Target, a DUF7352 domain-containing protein: MKLKIYKYPLTTKDSQVITLPAESTVLSIKNQHEVPVLYAAVNTACEIEGYVNIECRGTGQPLNGKEVAEITETLLFQNGNLALHFFAQKFPQVLRPKEVRN

Starting nanobody (VHH): QVQLQESGGGLVQPGGSLRLSCAASGFTFSNLLSSWVRQAPGEGREWVSFIEVDTGYIYYADSVKGRFTIARDNVKNTLYLLMDSLKSDDTAVYYCAKVVRVSPNQSDLYWGQGTQVTVSS

Predicted structure:
């Protein structure tokens, strides 16, 4: 196991997915120079891909239940004039074969 | 533009069966993962099952393992969820959700509208 912290730049789209090693833990989402950036501890020796869903909503934007989150962060942009709320959830890990009923 | 449409939900008695379908259209990008996600009233969403397209790996949540089966029909471009031995706890809106690579470094998640499954005697 070789753990390192990596960063993953995000967009401000309503829904997006990033890929990273399946053995990983999302740590935070921060505003870095007006770019939302996700930080995760990752096992760099893990060759299996994992996926993180990120939903992004502005203040006052209606929610429709797609905002599933293990991590929730509100980031301020443009000197505080824009608030964006990020909801990140990692897909369940598939590290070893599960039984396939097909 | 990618569009997803679920169908096959409805009211069923405990112990019953349903088959959900998710028809996909507008695909001009690589599909990486196809999934079913459910949301019960007043609860967060739960990943029920997914299949990774390139590897063929299949995930099932422990709560549905042995009762639900995910399947794909590549000719019809349709994803299925075969649900057996349904319980009241399976009552939820079921969403189809697909991860699609839209550029070398970016993937998008597309959601369907959802289909209601109600298990009640």
């Amino acid at each position: 196991m070789k753990l390192k912290i990596y960063k993953y730049p995000l967009t401000t789209k309503d829904s997006q997915v990033i890929t990273l090693p399946a053995e990983s833990t999302v740590l935070s989402i921060k505003n870095q120079h007006e770019v939302p950036v996700l930080y995760a501890a990752v096992n760099t020796a893990c060759e299996i891909e994992g996926y993180v869903n990120i939903e992004c909503r502005g203040t006052g934007q209606p929610l429709n239940g797609k905002e599933v989150a293990e991590i929730t962060e509100t980031l301020l942009f443009q000197n505080g004039n824009l608030a964006l709320h990020f909801f990140a959830q990692k897909f369940p890990q598939v590290l070893r074969p599960k039984e396939v009923r097909n | 533009q990618v569009q997803l449409q679920e169908s096959g939900g409805g009211l069923v008695q405990p112990g019953g069966s349903l088959r959900l379908s998710c028809a996909a259209s507008g695909f001009t990008f690589s599909n990486l993962l196809s999934s079913w996600v459910r949301q019960a009233p007043g609860e967060g969403r739960e990943w029920v099952s997914f299949i990774e397209v390139d590897t063929g790996y299949i995930y099932y949540a422990d709560s549905v393992k042995g009762r639900f089966t995910i399947a794909r029909d590549n000719v019809k471009n349709t994803l299925y969820l075969l649900m057996d031995s349904l319980k009241s706890d399976d009552t939820a809106v079921y969403y189809c959700a697909k991860v699609v690579r839209v550029s070398p470094n970016q993937s998008d998640l597309y959601w369907g509208q959802g289909t209601q499954v109600t298990v009640s005697s």

The site consisted of several target strands and their adjoining loops. The nanobody's CDR3 lay along the strand carrying target Val17 and formed a salt bridge with target Lys13. CDR1, CDR2 and framework Trp47 covered a largely nonpolar target patch of Tyr51, Phe91 and Pro92, while framework Arg45 and Trp111 met the target loop containing Gly65 and Lys66.

All structures and binding outcomes were computed, not measured. Numbering runs sequentially along each chain and follows no antibody scheme.

## Variant 1: N105T

Binder Asn105, in CDR3, had no consistent contact with the target. With threonine there, the nanobody was predicted to bind more tightly, and N105T was carried forward. Thr105 had no consistent partner either, so contacts did not explain the gain. Its branched side chain may have favored an extended backbone beside the target strand.

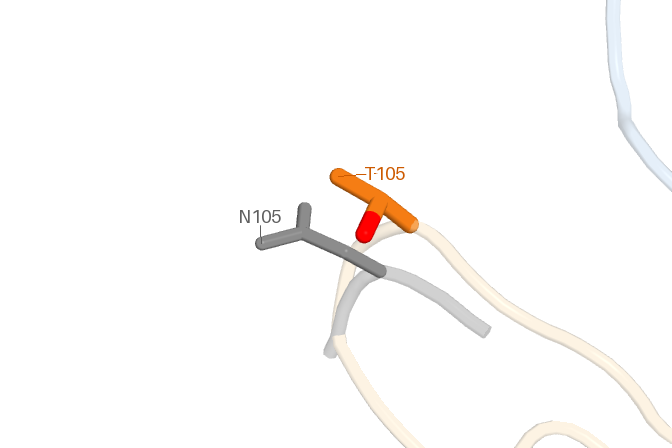
N105T is shown with the old side chain gray and the new one orange; target residues, blue in the close-ups, are too distant to appear here. Throughout, dashed lines are the polar contacts of just the one model drawn; the text goes by what most predictions agree on, which may be fewer bonds.

## Variant 2: Y59L

Y59L replaced a CDR2 tyrosine that rested against target Pro92. The variant was predicted to bind far more weakly than the best design so far and was dropped. It could not be placed reliably on the target. Aromatic rings stack well on proline, and leucine probably lacked the flat face needed.

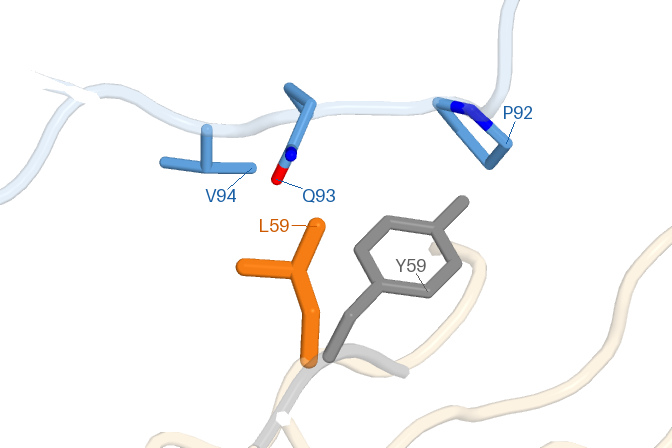
Y59L is overlaid on the earlier design's pose, near target Pro92, Gln93 and Val94.

## Variant 3: L109Y

In CDR3, Leu109 touched target Val17 and Asn53 before being changed to tyrosine. Much weaker binding was predicted, so leucine stayed. No dependable binding geometry emerged, but a longer, rigid ring may have fitted poorly against the target strands.

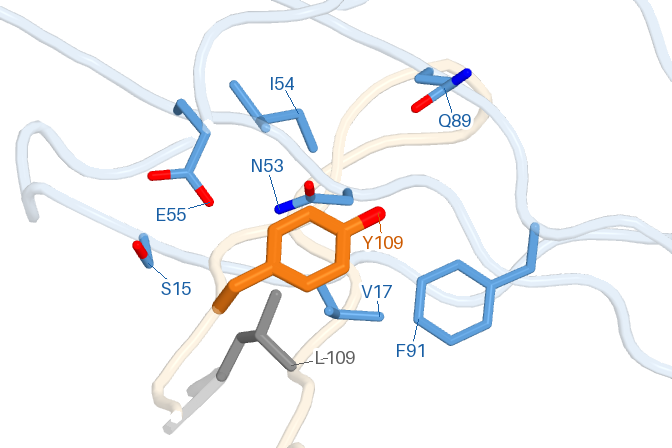
L109Y is laid onto the earlier pose, with target residues including Ser15, Val17, Asn53 and Phe91.

## Variant 4: F50G

Phe50 of CDR2 lay against target Phe91, and F50G removed its side chain. This variant was predicted to bind more weakly and was set aside. Although its placement was uncertain, the likely cost was the loss of a ring that covered nonpolar target surface.

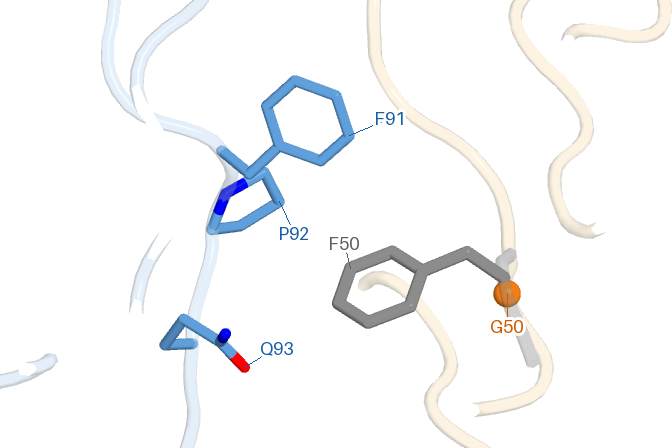
F50G is superimposed on the earlier pose, beside target Phe91, Pro92 and Gln93.

## Variant 5: S107T

S107T added a methyl group to a CDR3 serine that touched target Val17 and shared a backbone hydrogen bond with it. The prediction was for weaker binding, and serine was retained. The new contacts could not be established. Backbone pairing requires close approach, which a branched side chain may have hindered here.

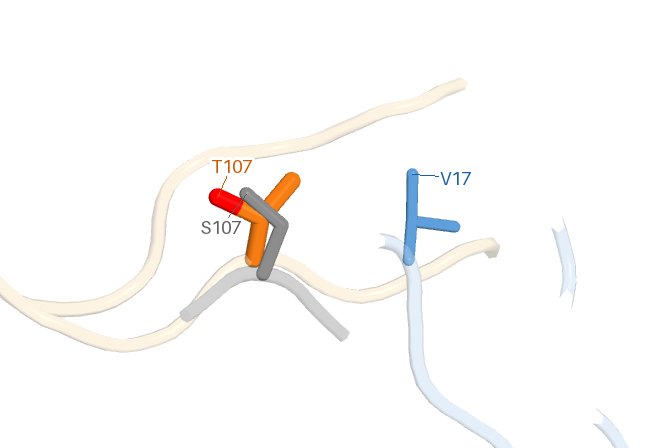
S107T is shown next to target Val17.

## Variant 6: D108W

Asp108 in CDR3, which formed the salt bridge with target Lys13, became tryptophan. The resulting nanobody was predicted to bind more weakly and was not kept. Its modelled complex was unreliable, but a neutral ring cannot make a salt bridge, so the lost charge was a plausible cause.

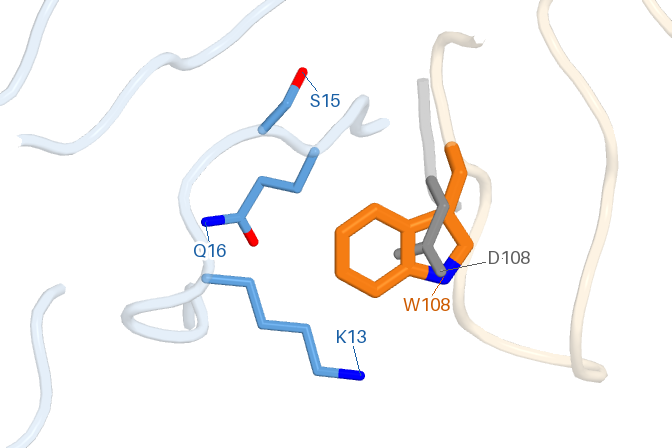
D108W appears with target Lys13, Ser15 and Gln16.

## Variant 7: F50E and Y59M

Two CDR2 rings were replaced together: Phe50, which met target Phe91, and Tyr59, which met target Pro92. Predicted binding was far weaker, and both mutations were discarded. No clear arrangement on the target was found. Losing both rings while bringing a charge to a nonpolar patch probably hurt, though the two effects could not be separated.

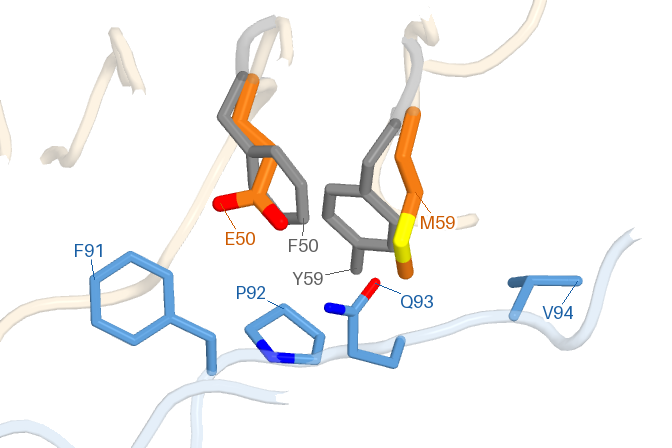
F50E and Y59M are overlaid on the earlier pose, near target Phe91, Pro92, Gln93 and Val94.

## Variant 8: Y57F

Y57F removed the hydroxyl from a CDR2 tyrosine that leaned on target Arg96. The variant was predicted to bind about as tightly as the best design so far, which kept its tyrosine. Phe57 still met target Arg96 and also touched Val94, suggesting that the hydroxyl contributed little in this design.

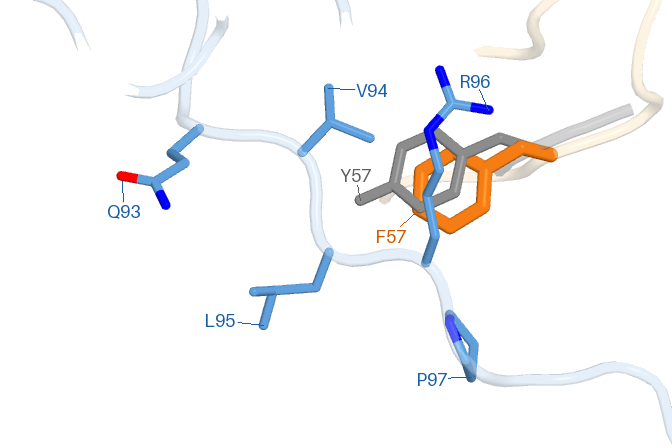
Y57F is shown beside the target segment from Gln93 to Pro97.

## Variant 9: L33F and Y57E

Leu33 in CDR1, which contacted target Tyr51 and Phe91, became phenylalanine, while binder Tyr57, against target Arg96, became glutamate. This combination was predicted to bind far more weakly and was left behind. Its contacts remained uncertain. The larger residue at 33 may have crowded the target's rings, or glutamate may have failed to replace the packing of Tyr57, despite the positive charge nearby.

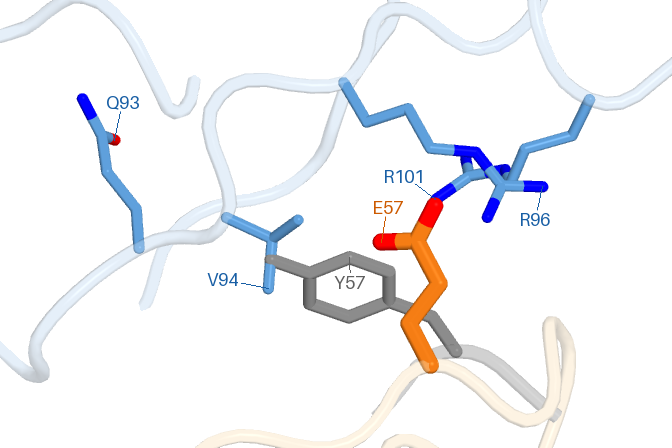
Y57E appears with target Gln93, Val94, Arg96 and Arg101.

## Variant 10: Y59G

Y59G stripped away the CDR2 side chain that covered target Pro92. The nanobody was predicted to bind more weakly, so Tyr59 remained. No trustworthy complex was obtained. As with leucine, loss of the ring was the likely cause, although the contacts did not explain why glycine cost less.

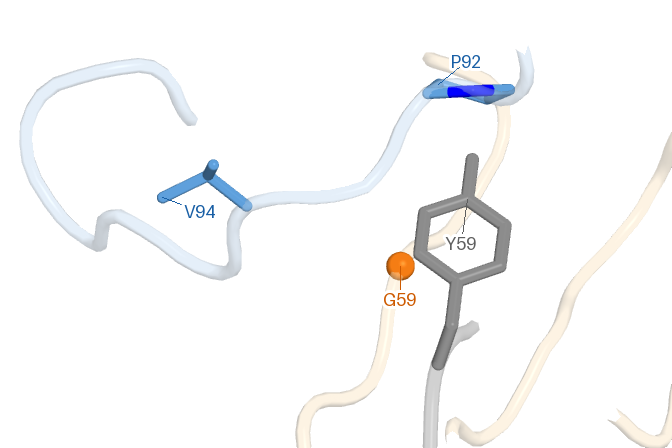
Y59G is shown near target Pro92 and Val94.

## Variant 11: Y59H and S107Y

Histidine replaced binder Tyr59, which lay on target Pro92, and tyrosine replaced binder Ser107, the backbone partner of target Val17. Together they gave much weaker predicted binding, and neither was kept. The binding geometry was unresolved. A smaller, more polar ring at 59 and extra bulk at 107 could each have contributed.

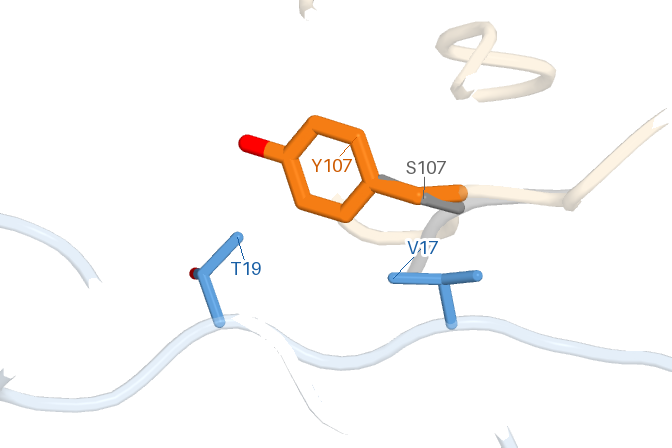
S107Y is shown with target Val17 and Thr19.

## Variant 12: T55Y and R101N

Both mutations affected lightly engaged binder residues: Thr55 in CDR2 grazed target Arg96, and Arg101 in CDR3 only just reached target Thr19. The variant was predicted to bind more weakly and was dropped. With no reliable placement and so little contact to lose, neither the cause nor the mutation responsible was clear.

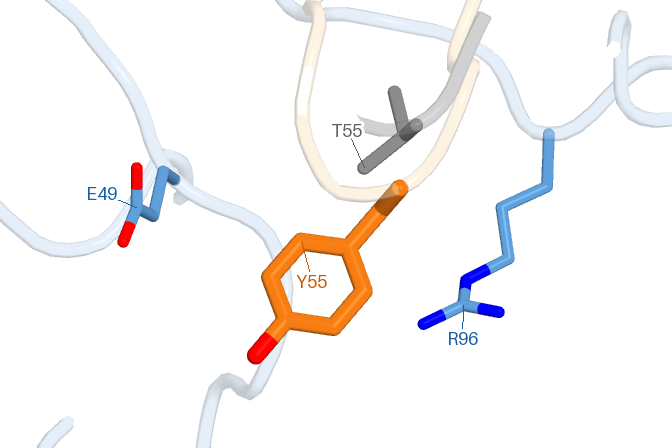
T55Y appears near target Glu49 and Arg96.

## Variant 13: T55S

T55S removed a methyl group from binder Thr55, which had only glancing contact with target Arg96. This nanobody was predicted to bind far more tightly and became the best design so far.

Ser55 still only brushed target Arg96, and the contacts changed elsewhere. Binder Thr105 gained a backbone hydrogen bond with target Thr19 and packed against Tyr8. Binder Leu109 exchanged target Asn53 for Gln16, and binder Val99 lost contact with target Phe91. The smaller side chain may have let the nanobody settle so that CDR3 paired further along the target strand, though the link was indirect.

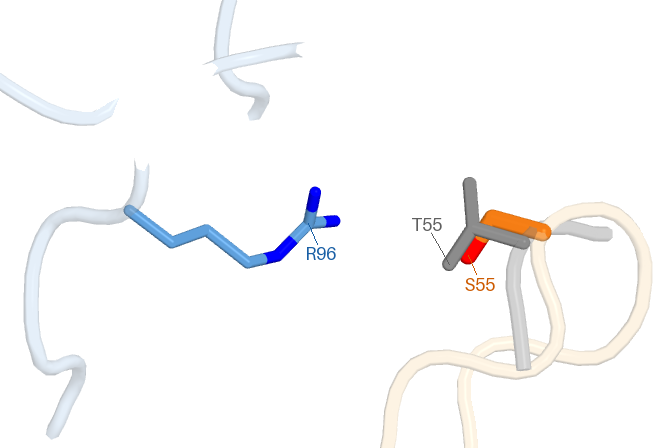
T55S is shown beside target Arg96.

## Variant 14: L109Y

L109Y was tried again in the design carrying Ser55, where binder Leu109 lay across target Ser15, Gln16 and Val17. Binding was predicted to be far weaker, and leucine stayed.

Tyr109 kept target Val17 but met Asn53 and Phe91 instead of Ser15 and Gln16. Binder Phe50 and Val99 gained contacts with target Pro92 and Phe91, respectively. However, binder Arg45 lost a hydrogen bond to target Asn53, and binder Gln39 and Thr105 lost their packing on target Gly65 and Tyr8. Accommodating the ring seemed to shift the interface at a net cost.

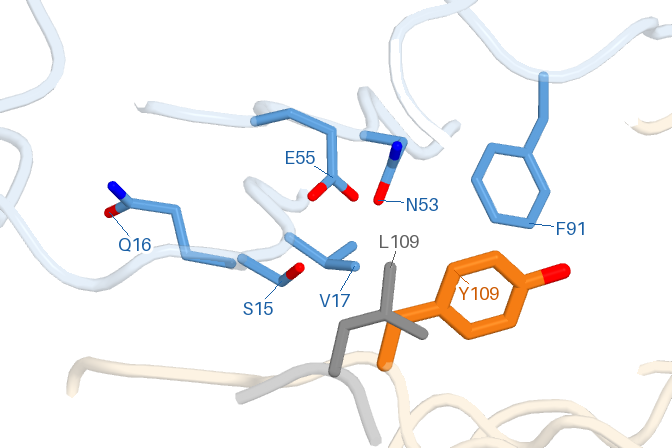
L109Y is shown among target Ser15, Gln16, Val17, Asn53, Glu55 and Phe91.

## Variant 15: E52D

Glu52 in CDR2 packed against target Tyr51, hydrogen-bonded to it and formed a salt bridge with target Arg96. With the shorter aspartate, the nanobody was predicted to bind much more weakly, so glutamate was retained.

Asp52 kept only the hydrogen bond. Binder Leu109 regained target Asn53, but binder Gln39, Tyr57 and Thr105 no longer packed against target Gly65, Arg96 and Tyr8, respectively. Since the charge was unchanged, glutamate's extra reach was probably what mattered.

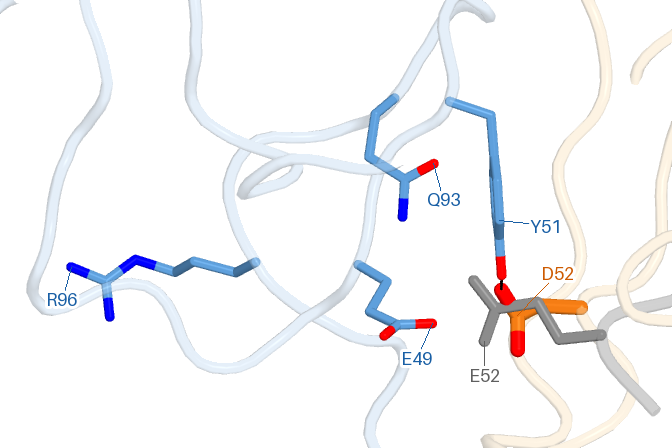
E52D appears with target Glu49, Tyr51, Gln93 and Arg96.

## Variant 16: L109E

Glutamate took the place of binder Leu109, which covered target Ser15, Gln16 and Val17. Far weaker binding was predicted, and the mutation was discarded. The variant had no well-defined position on the target. Burying a charge against target Val17, near the acidic Glu55, was probably unfavorable.

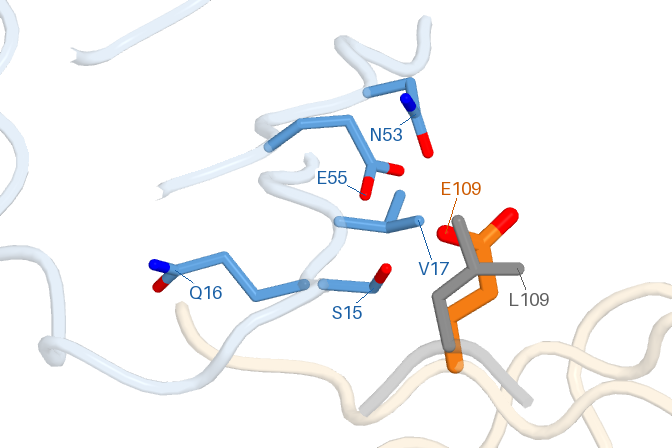
L109E is shown with target Ser15, Gln16, Val17, Asn53 and Glu55.

## Variant 17: F29G and V99A

Two side chains were trimmed: Phe29 in CDR1, which had no lasting target contact, and Val99 in CDR3, which touched target Val17. The variant was predicted to bind more tightly, and both mutations were carried forward.

Gly29 still lacked a steady partner, and Ala99 still met target Val17. Binder Leu109 gained a backbone hydrogen bond with target Ser15, while binder Arg101 lost a salt bridge with target Glu49. Reduced bulk may have let CDR3 pair more fully with the strand, but neither mutation was tested alone.

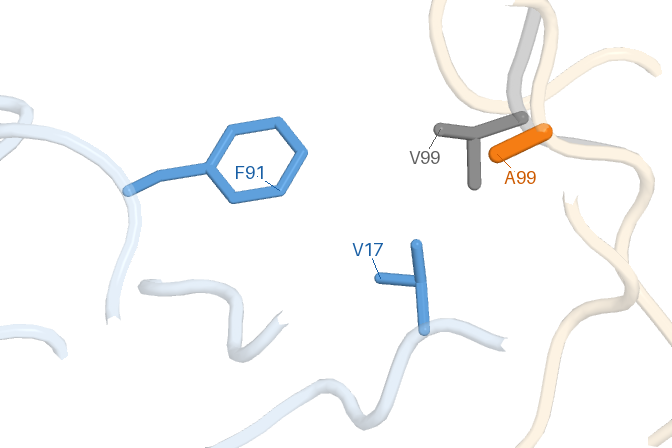
V99A is shown near target Val17 and Phe91.

## Variant 18: S55D and D108Y

Binder Ser55, at the fringe of target Arg96, became aspartate, and binder Asp108, which packed against target Lys13 and paired with its charge, became tyrosine. The result was predicted to bind more weakly and was not kept.

Asp55 formed a salt bridge with target Lys98, while Tyr108 touched target Lys13 without one. Binder Glu52 also came close to the similarly charged target Glu49. That repulsion and the lost charge pair may have outweighed the new bridge.

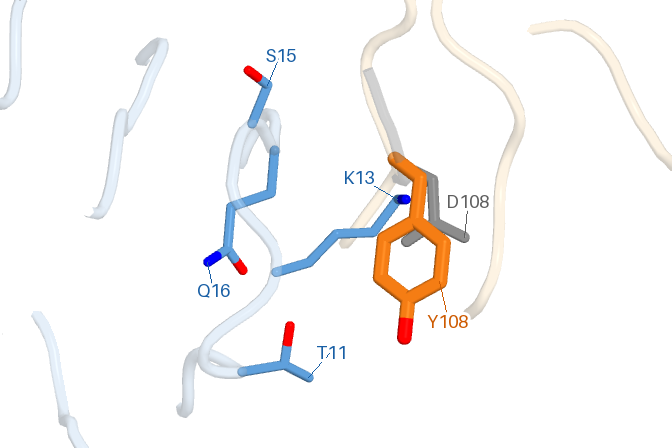
D108Y appears with target Thr11, Lys13, Ser15 and Gln16.

## Variant 19: S55W

S55W put tryptophan where binder Ser55 had skimmed target Arg96. Predicted binding was weaker, so serine remained. Trp55 rested against the target's Arg101, but binder Glu52 lost its salt bridge with target Arg96 and approached target Glu49. The bulky ring probably gained its contact at the expense of a more valuable one nearby.

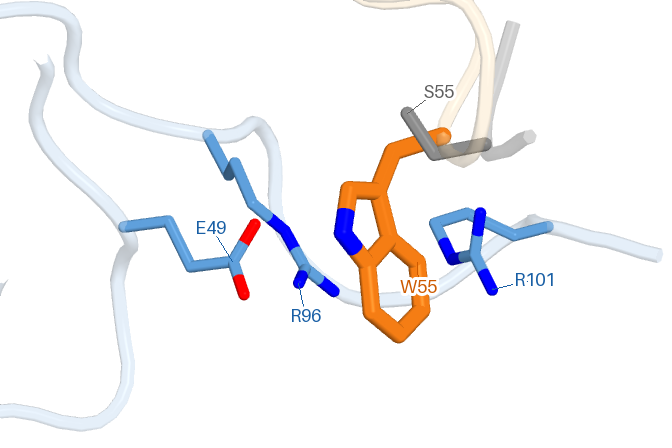
S55W is shown with target Glu49, Arg96 and Arg101.

## The final design

Variant 17 was the best overall. It carried F29G, T55S, V99A and N105T and was predicted to bind far more tightly than the starting nanobody, with a confidently modelled interface.

Final sequence: QVQLQESGGGLVQPGGSLRLSCAASGFTGSNLLSSWVRQAPGEGREWVSFIEVDSGYIYYADSVKGRFTIARDNVKNTLYLLMDSLKSDDTAVYYCAKAVRVSPTQSDLYWGQGTQVTVSS

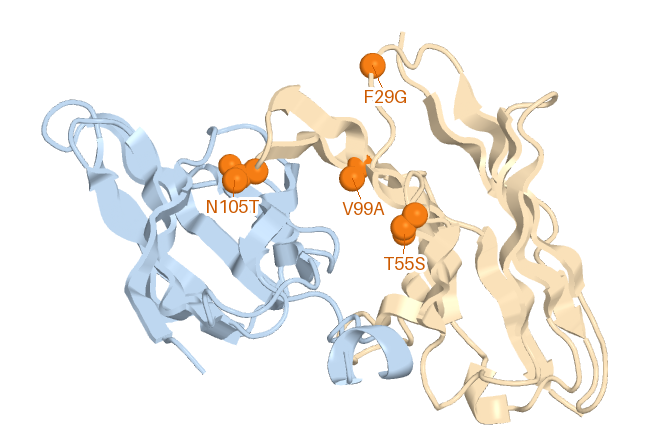
The final complex shows the target in pale blue and the nanobody in pale orange, with side chains that differ from the start as orange spheres.

## What this target wants from a binder

The predictions favored a CDR3 that paired backbone to backbone with the target strand, joining binder Thr105, Ser107 and Leu109 to target Thr19, Val17 and Ser15. Side chains still mattered along this stretch: threonine was preferred at 105, a small serine at 107, an acid at 108 for target Lys13, and leucine over a ring or a charge at 109. Binder Gly29 and Ala99 were supported only as a pair.

On the nonpolar patch, the models favored binder rings at 50 and 59 against target Phe91 and Pro92, with binder Leu33 meeting target Tyr51 and Phe91. Near target Arg96, they favored the full reach of binder Glu52, a small neutral serine at 55, and either tyrosine or phenylalanine at 57. Framework Gln39, Arg45, Trp47 and Trp111 added packing or hydrogen bonds but were never varied.

The predictions argued against removing those rings, shortening binder Glu52, neutralizing binder Asp108 or adding bulk at 55, 107 or 109. They favored small changes that preserved these contacts and extended the backbone pairing of CDR3.